Reshaping a nanobody against a Spiroplasma zinc ribbon protein

The starting design was a nanobody lying against a mostly helical surface of a zinc ribbon domain-containing protein from an unclassified Spiroplasma. All structures and binding outcomes described here came from computation, not experiment. Residues are numbered sequentially along each chain, not by an antibody scheme.

Target sequence: MSDGNKNYKKCQSCALAINNDKNRGTNEDGTLSAKYCWHCYKNGQFTQPNINCDEMQQISFSFFKKQHPIKAFFFRKSYFKAIAKLSRWMDKNK

Starting nanobody: QVQLQESGGGLVQAGGSLRLSCAASGNGNLQEVRGWYRQAPGKERELVAGIDRSNRTHYADSVKGRFTISRDNAKNTVYLQMNSLKPEDTAVYYCAVIRIDDDGIFDDDDYWGQGTQVTVSS

Modelled complex:
């Protein structure tokens, strides 16, 4: 059952913008992922399945800091919280 | 909607000082961050300084000790005092208003002014 073919604006693993289909990852059947970017997700699987949220927060923040240095300085805590709320990291009942 | 108006740019000799101003209209949220960026010809826009509601400040390493950001909440205006100016400070200076709402941390929704030219001659 298709339960939510909601297209996210940001990768639910690393926050990379995915409203551009070029940035989307792929499902096992080859279709574009609704949730994840090409860097994080290929053929229905995470490319780094063992990475933890803390590690992803650091990687994603380093890129964000280059793009938005004022936001990065004043809202670092909020950024880390926002990464931790992405569905990859919040969906722990599995 | 926020409108920003920069002023105070101009030509100055090396070692001199300028004070930039950025008046904002439509700013009703005290949680906003204000800042200054600059862009020299052929270069990417770079951070200069930022200030939040609590008067916490942040400066680029290249301007620390020489530039001071401040604000006057009654006038809804942010200032950049630039001392000991060097030719490499020559650029168009832009003020910015940075807002965070429910979805804003990931979005490019900052407001920018038109810019004011600062030229430092040797």
């Amino acid at each position: 059952m298709s339960d939510g073919n909601k297209n996210y604006k940001k990768c639910q693993s690393c926050a990379l913008a995915i409203n551009n289909d070029k940035n989307r990852g792929t499902n096992e059947d080859g279709t574009l992922s609704a949730k994840y970017c090409w860097h994080c997700y290929k053929n229905g699987q995470f490319t780094q399945p063992n990475i933890n949220c803390d590690e992803m927060q650091q990687i994603s923040f380093s890129f964000f800091k280059k793009q938005h240095p004022i936001k990065a300085f004043f809202f670092r805590k909020s950024y880390f919280k926002a990464i931790a709320k992405l569905s990859r990291w919040m969906d722990k009942n599995k | 909607q926020v409108q920003l108006q920069e002023s105070g740019g101009g030509l100055v000799q090396a070692g001199g000082s300028l004070r930039l101003s950025c008046a904002a209209s439509g700013n009703g949220n005290l949680q906003e961050v204000r800042g200054w960026y600059r862009q020299a010809p052929g270069k990417e826009r770079e951070l200069v300084a930022g200030i939040d509601r609590s008067n916490r400040t942040h400066y680029a390493d290249s301007v620390k000790g020489r530039f001071t950001i401040s604000r006057d909440n009654a006038k809804n205006t942010v200032y950049l005092q630039m001392n000991s100016l060097k030719p490499e400070d020559t650029a168009v200076y832009y003020c910015a208003v940075i807002r965070i709402d429910d979805d804003g941390i990931f979005d490019d929704d900052d407001y920018w002014g038109q810019g004011t030219q600062v030229t430092v001659s040797s």

The binder's framework residues Y37 and L47 covered target P69 and I70, while V33 in CDR1 and D52 and H58 in CDR2 met the target's aromatic run of F73, F74 and F75. In CDR3, I105 and F106 lay against a hydrophobic patch around target Y79, and D109 and D110 formed salt bridges with target K71. This design was the first baseline, the best so far, from which mutants were made and against which they were judged.

The mutant D52V/H58E/I100P was a poorer predicted binder. The original residues had touched the target's aromatic run, and the mutant could not be placed reliably. A new charge beside the rings or a proline constraining CDR3 may have been unfavorable, but the effects could not be separated.

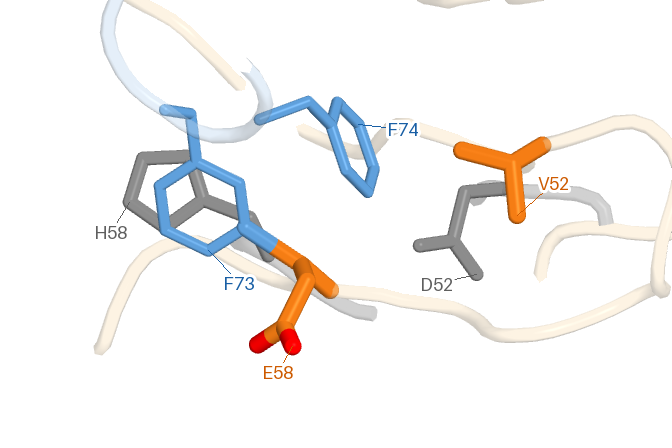
H58E and D52V beside target F73 and F74, with old side chains in gray, new ones in orange and target residues in blue. These views use one predicted model apiece and draw its polar contacts as dashes; the description keeps to bonds found in a majority of the models.

V33K/G35L/I105R/F106I was predicted to be damaging, and no dependable pose emerged. Binder V33 and I105 had both rested on target F75, so the mutant brought two positive charges toward a nonpolar surface. It also removed the F106 ring and added bulk near target I70, leaving several possible causes.

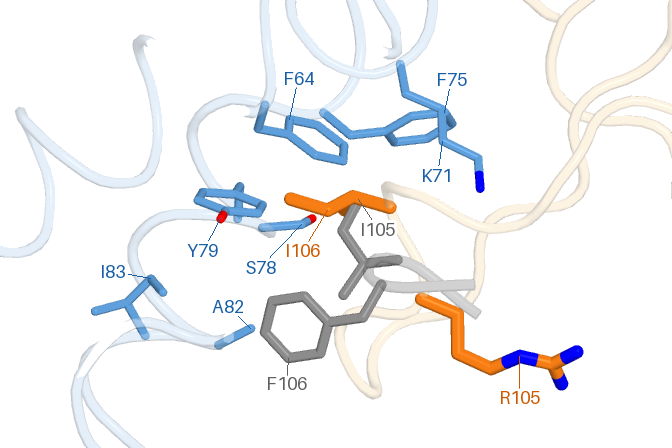
F106I and I105R, laid onto the earlier pose, with target F64, K71, F75, S78, Y79, A82 and I83.

G104D, in CDR3, was predicted to be tolerated. The glycine's backbone hydrogen bond to target K71 gave way to a marginal contact with target K10, without a salt bridge, and binder I105 gained target S78. Like other neutral replacements, it was not carried forward.

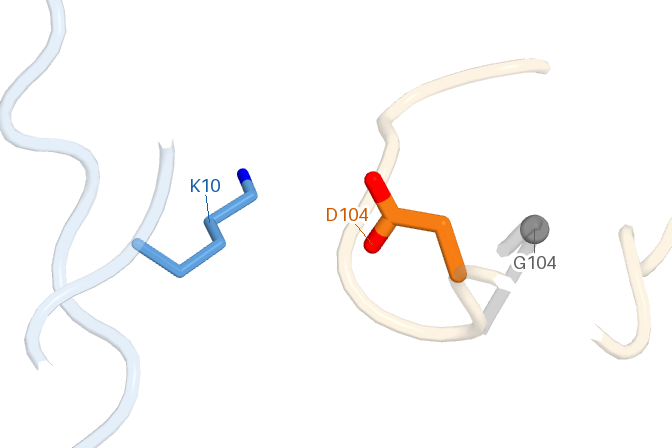
G104D beside target K10.

D52N gave a better predicted binder and became the baseline. Both side chains lay against target F74, but a neutral amide probably suited that ring better than a carboxylate, which is costly to shield from water. Elsewhere, binder R99 gained a backbone hydrogen bond to target K71, and binder H58 lost touch with F74.

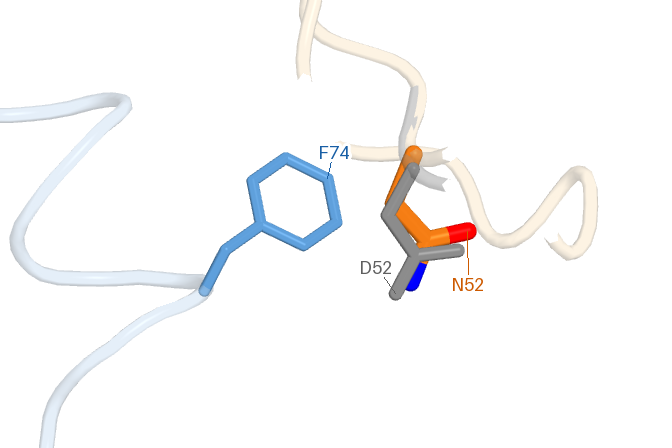
D52N beside target F74.

I100K left predicted binding about the same. The lysine preserved this CDR3 position's contact with target F75, presumably through its hydrocarbon stem, and added a hydrogen bond to target S78. Such bonds compete with water and need not bring a net gain.

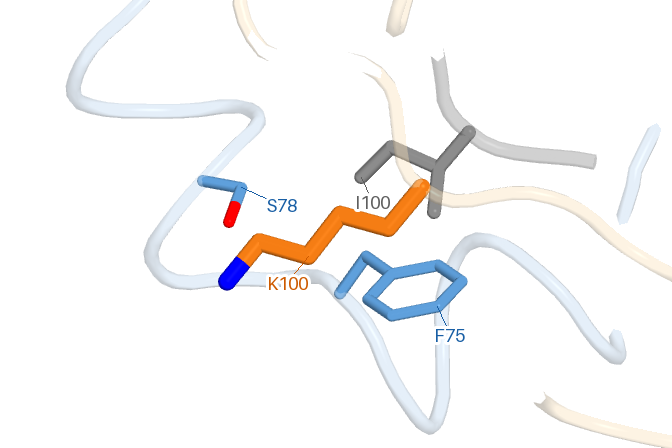
I100K with target F75 and S78.

The combination H58P/D108N/D110Y was predicted to be damaging. Binder Y110 lay against target H68 and K71 and hydrogen-bonded to H68, but the salt bridge to K71 was gone, as were the R99 hydrogen bond and the contact of binder Y37 with target P69. Binder P58 still met the aromatic run, and position 108 had no stable contact before or after. The lost charge pair was a plausible cause.

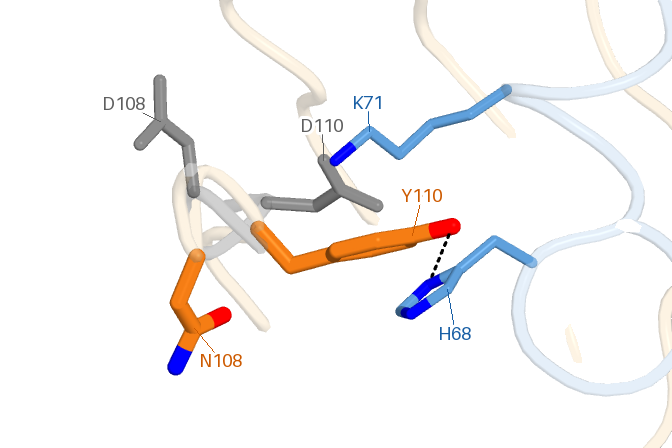
D110Y and D108N with target H68 and K71.

G50E produced a far poorer predicted binder. This CDR2 glycine had only grazed target I70 and F74, yet with glutamate the complex could not be modelled confidently. There was probably no room for a large, charged group so close to nonpolar residues. A position with little contact can still be tightly constrained.

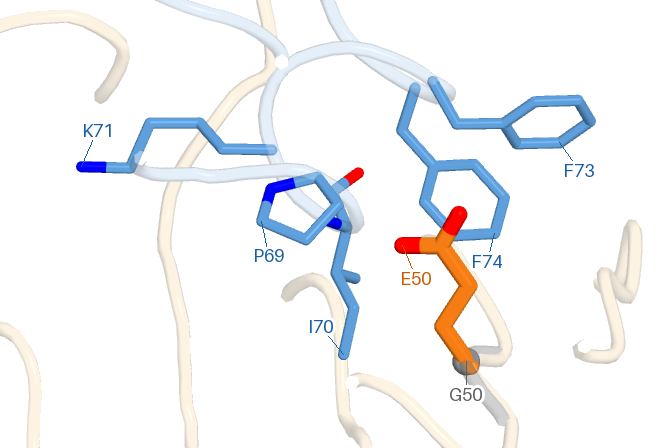
G50E, laid onto the earlier pose, with target P69, I70, K71, F73 and F74.

D110L was predicted to be damaging. Leucine could not replace the salt bridge to target K71 and found no lasting partner. Once more, binder R99 lost its hydrogen bond and binder Y37 lost target P69. This single replacement suggested that the aspartate helped seat the wider interface.

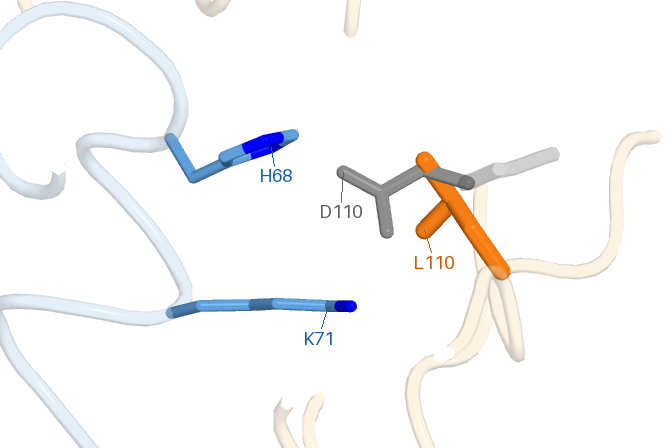
D110L with target H68 and K71.

E32D/I98A/I100Y/I105P was predicted to be tolerated. In the binder, position 32 lost a faint contact with target F75, and the shorter A98 kept target K71 but no longer reached I70. Binder Y100 and P105 both added target S78, although position 105 gave up target F64. Gains and losses may have cancelled.

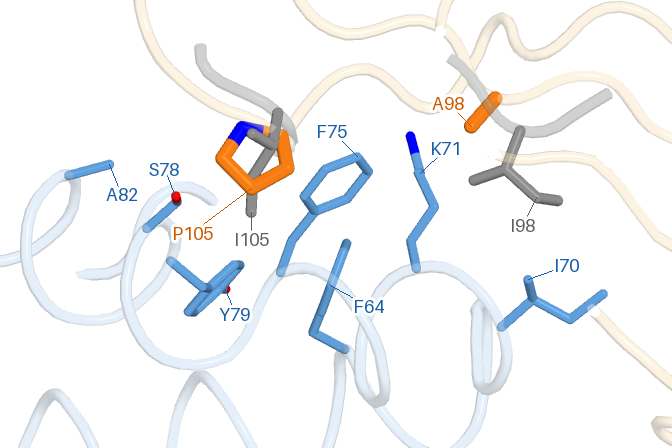
I105P and I98A with target F64, I70, K71, F75, S78, Y79 and A82.

With E32Y/I51F/I100L/D107I, the nanobody was a much poorer predicted binder and had no reliable pose. Binder D107 had formed a salt bridge with target K10 in the baseline, which isoleucine could not do, and positions 32, 51 and 100 had bordered target F74 or F75. Lost charge pairing or crowding by the new rings could have contributed.

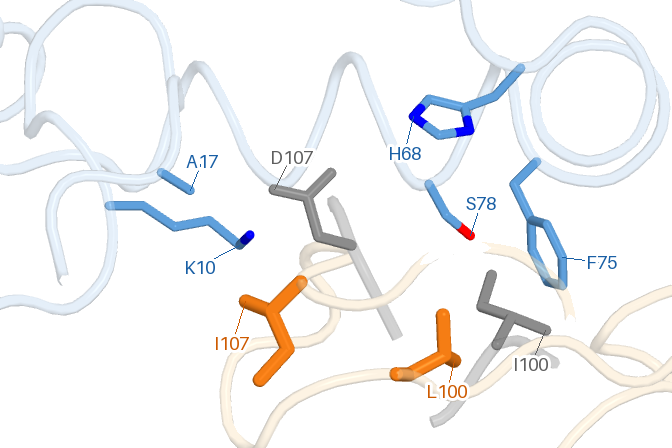
D107I and I100L with target K10, A17, H68, F75 and S78.

R56F/F106Y/D110N was predicted to be tolerated, although the binder shifted. Its position 56 moved from target F74 to F73, Y106 left the Y79 patch for target A17, and N110 made no salt bridge. Framework contacts were lost, while binder H58 and I98 gained hydrophobic ones. A different seating could apparently compensate for losing D110.

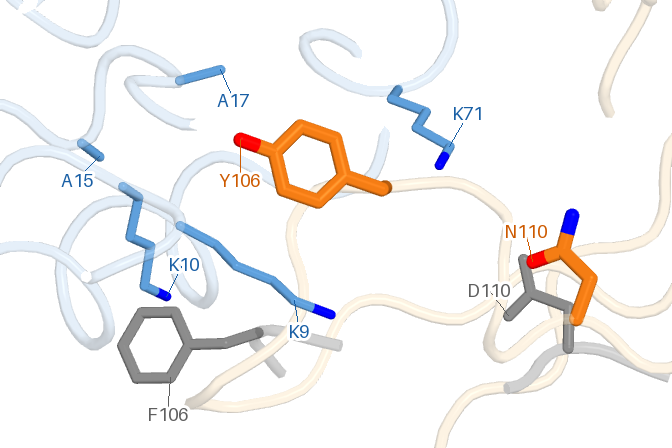
F106Y and D110N, with the old binder laid onto the new pose, beside target K9, K10, A15, A17 and K71.

H58L/I105P/F106W was predicted to be advantageous and joined D52N in the baseline. Where histidine had touched only target F73, binder L58 also reached I70 and F74, a natural setting for leucine. Binder P105 exchanged target F64 for K71 and S78, and W106 kept most of the phenylalanine's partners while making a backbone hydrogen bond to K71. Fuller packing and a stiffer CDR3 were plausible explanations, but no replacement was tested alone.

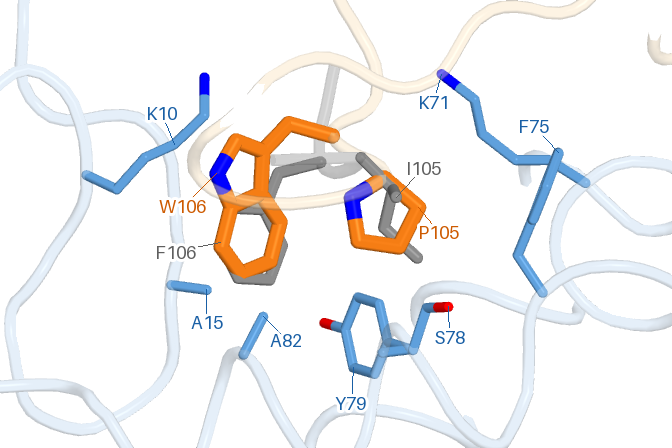
F106W and I105P with target K10, A15, K71, F75, S78, Y79 and A82.

I100Y was neither a better nor a poorer predicted binder. The tyrosine retained target F75 and reached S78, hydrogen-bonding to its backbone, while binder W106 gained target F64. However, binder P105 lost target K71, F75 and S78, so contact seemed mainly to have been redistributed.

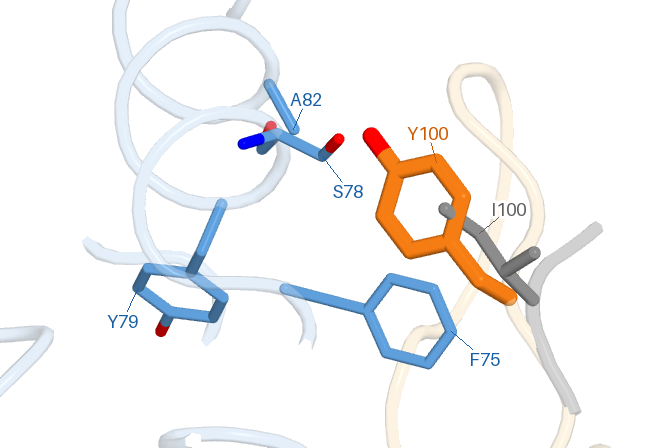
I100Y with target F75, S78, Y79 and A82.

I100Y/D102E/G104Y/D109N yielded a far better predicted binder, and all four replacements entered the baseline. Binder Y100 extended beyond target F75 to F64, K71 and S78, and hydrogen-bonded to the backbone of Y79. Binder Y104 lay against target K9 and K10, whose long stems can support a ring, whereas glycine had merely brushed A82. Binder E102 touched the target only lightly, and N109 had no steady partner.

The rest of CDR3 adjusted too: D103 gained a backbone hydrogen bond to target K10, P105 traded target K71 and F75 for F64, and W106 reached target L16. Since I100Y alone had been neutral, the predicted gain needed at least one of its companions, perhaps to reposition the loop.

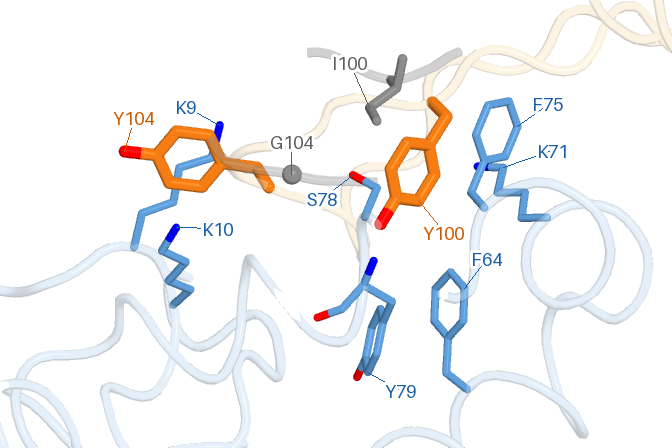
I100Y and G104Y with target K9, K10, F64, K71, F75, S78 and Y79.

V33D was predicted to be tolerated. Valine had packed against target F74 and F75, whereas aspartate scarcely reached them. The contacts did not explain why this loss cost so little.

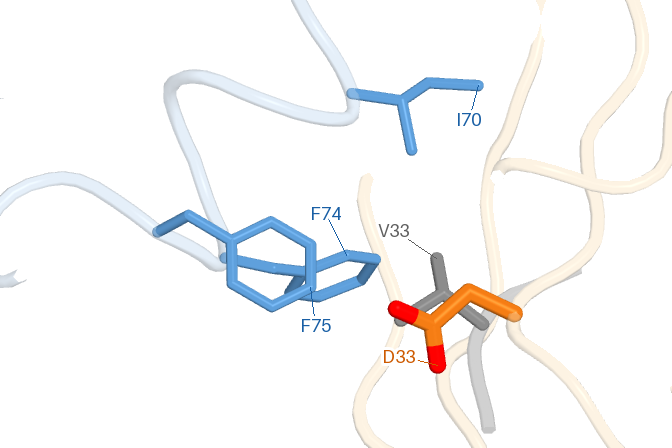
V33D with target I70, F74 and F75.

G35K/L58F/D110F was predicted to be severely damaging, and its placement was uncertain. It put a long, charged side chain where glycine had skimmed target I70, enlarged the residue lying on target I70 and F73, and removed the acid paired with target K71. Any of these could have mattered.

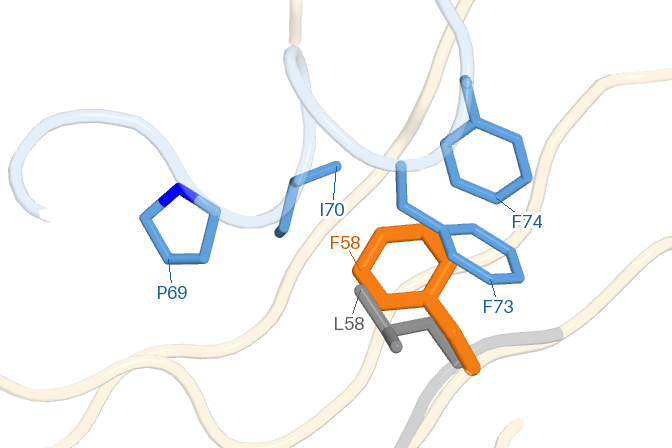
L58F, laid onto the earlier pose, with target P69, I70, F73 and F74.

I51R/R56K/D110G made a far poorer predicted binder. Both CDR2 positions kept their contacts with the aromatic run, but G110 lost the salt bridge to target K71. Binder R99 and Y100 also parted from that lysine, and new backbone hydrogen bonds to it from P105 and D107 apparently did not compensate. The result agreed with D110L, although the CDR2 replacements may have added to the cost.

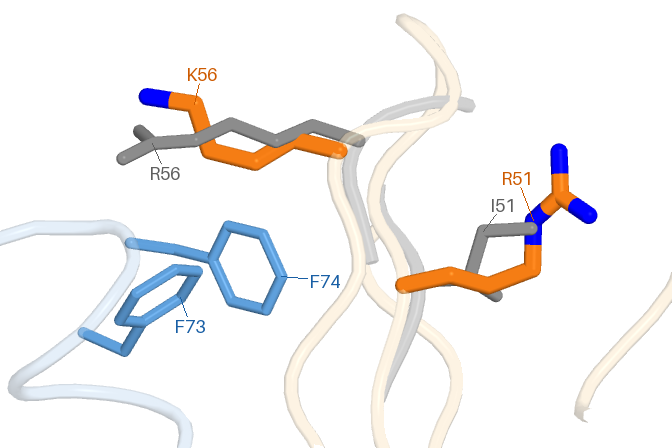
R56K and I51R with target F73 and F74.

The best design overall carried D52N/H58L/I100Y/D102E/G104Y/I105P/F106W/D109N. It was a far better predicted binder than the start, with a confidently modelled interface in which W106 lay among target L16, F63, F64, Q67 and H68 and hydrogen-bonded to Y79.

Final nanobody: QVQLQESGGGLVQAGGSLRLSCAASGNGNLQEVRGWYRQAPGKERELVAGINRSNRTLYADSVKGRFTISRDNAKNTVYLQMNSLKPEDTAVYYCAVIRYDEDYPWDDNDYWGQGTQVTVSS

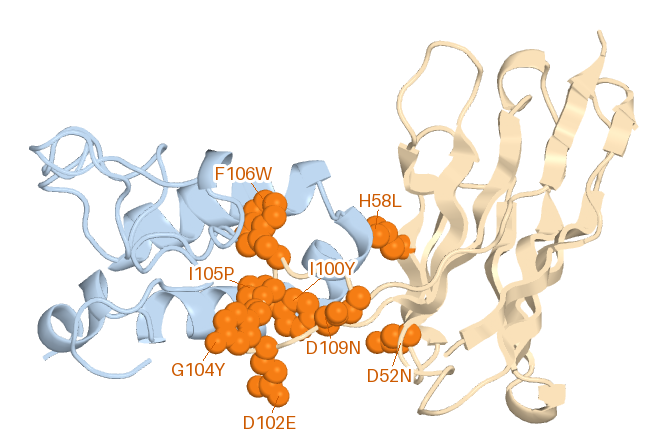
The final complex, with the target in pale blue, the binder in pale orange and side chains that differ from the start as orange spheres.

Taken together, the predictions favored a binder that covered target P69, I70 and the aromatic run with largely uncharged side chains: Y37 and L47 in the framework, an amide at 52 and leucine at 58. In CDR3 they favored tyrosines at 100 and 104, proline at 105 and tryptophan at 106, supported as combinations and spanning the target from its K9 and K10 loop to F64 and Y79. They also favored aspartate at 110 to pair with target K71, a partnership lost without penalty only when the pose shifted. The clearest things to avoid were removing that acid and putting glutamate in place of binder G50, with weaker evidence, from combined replacements, against bulky residues at binder G35.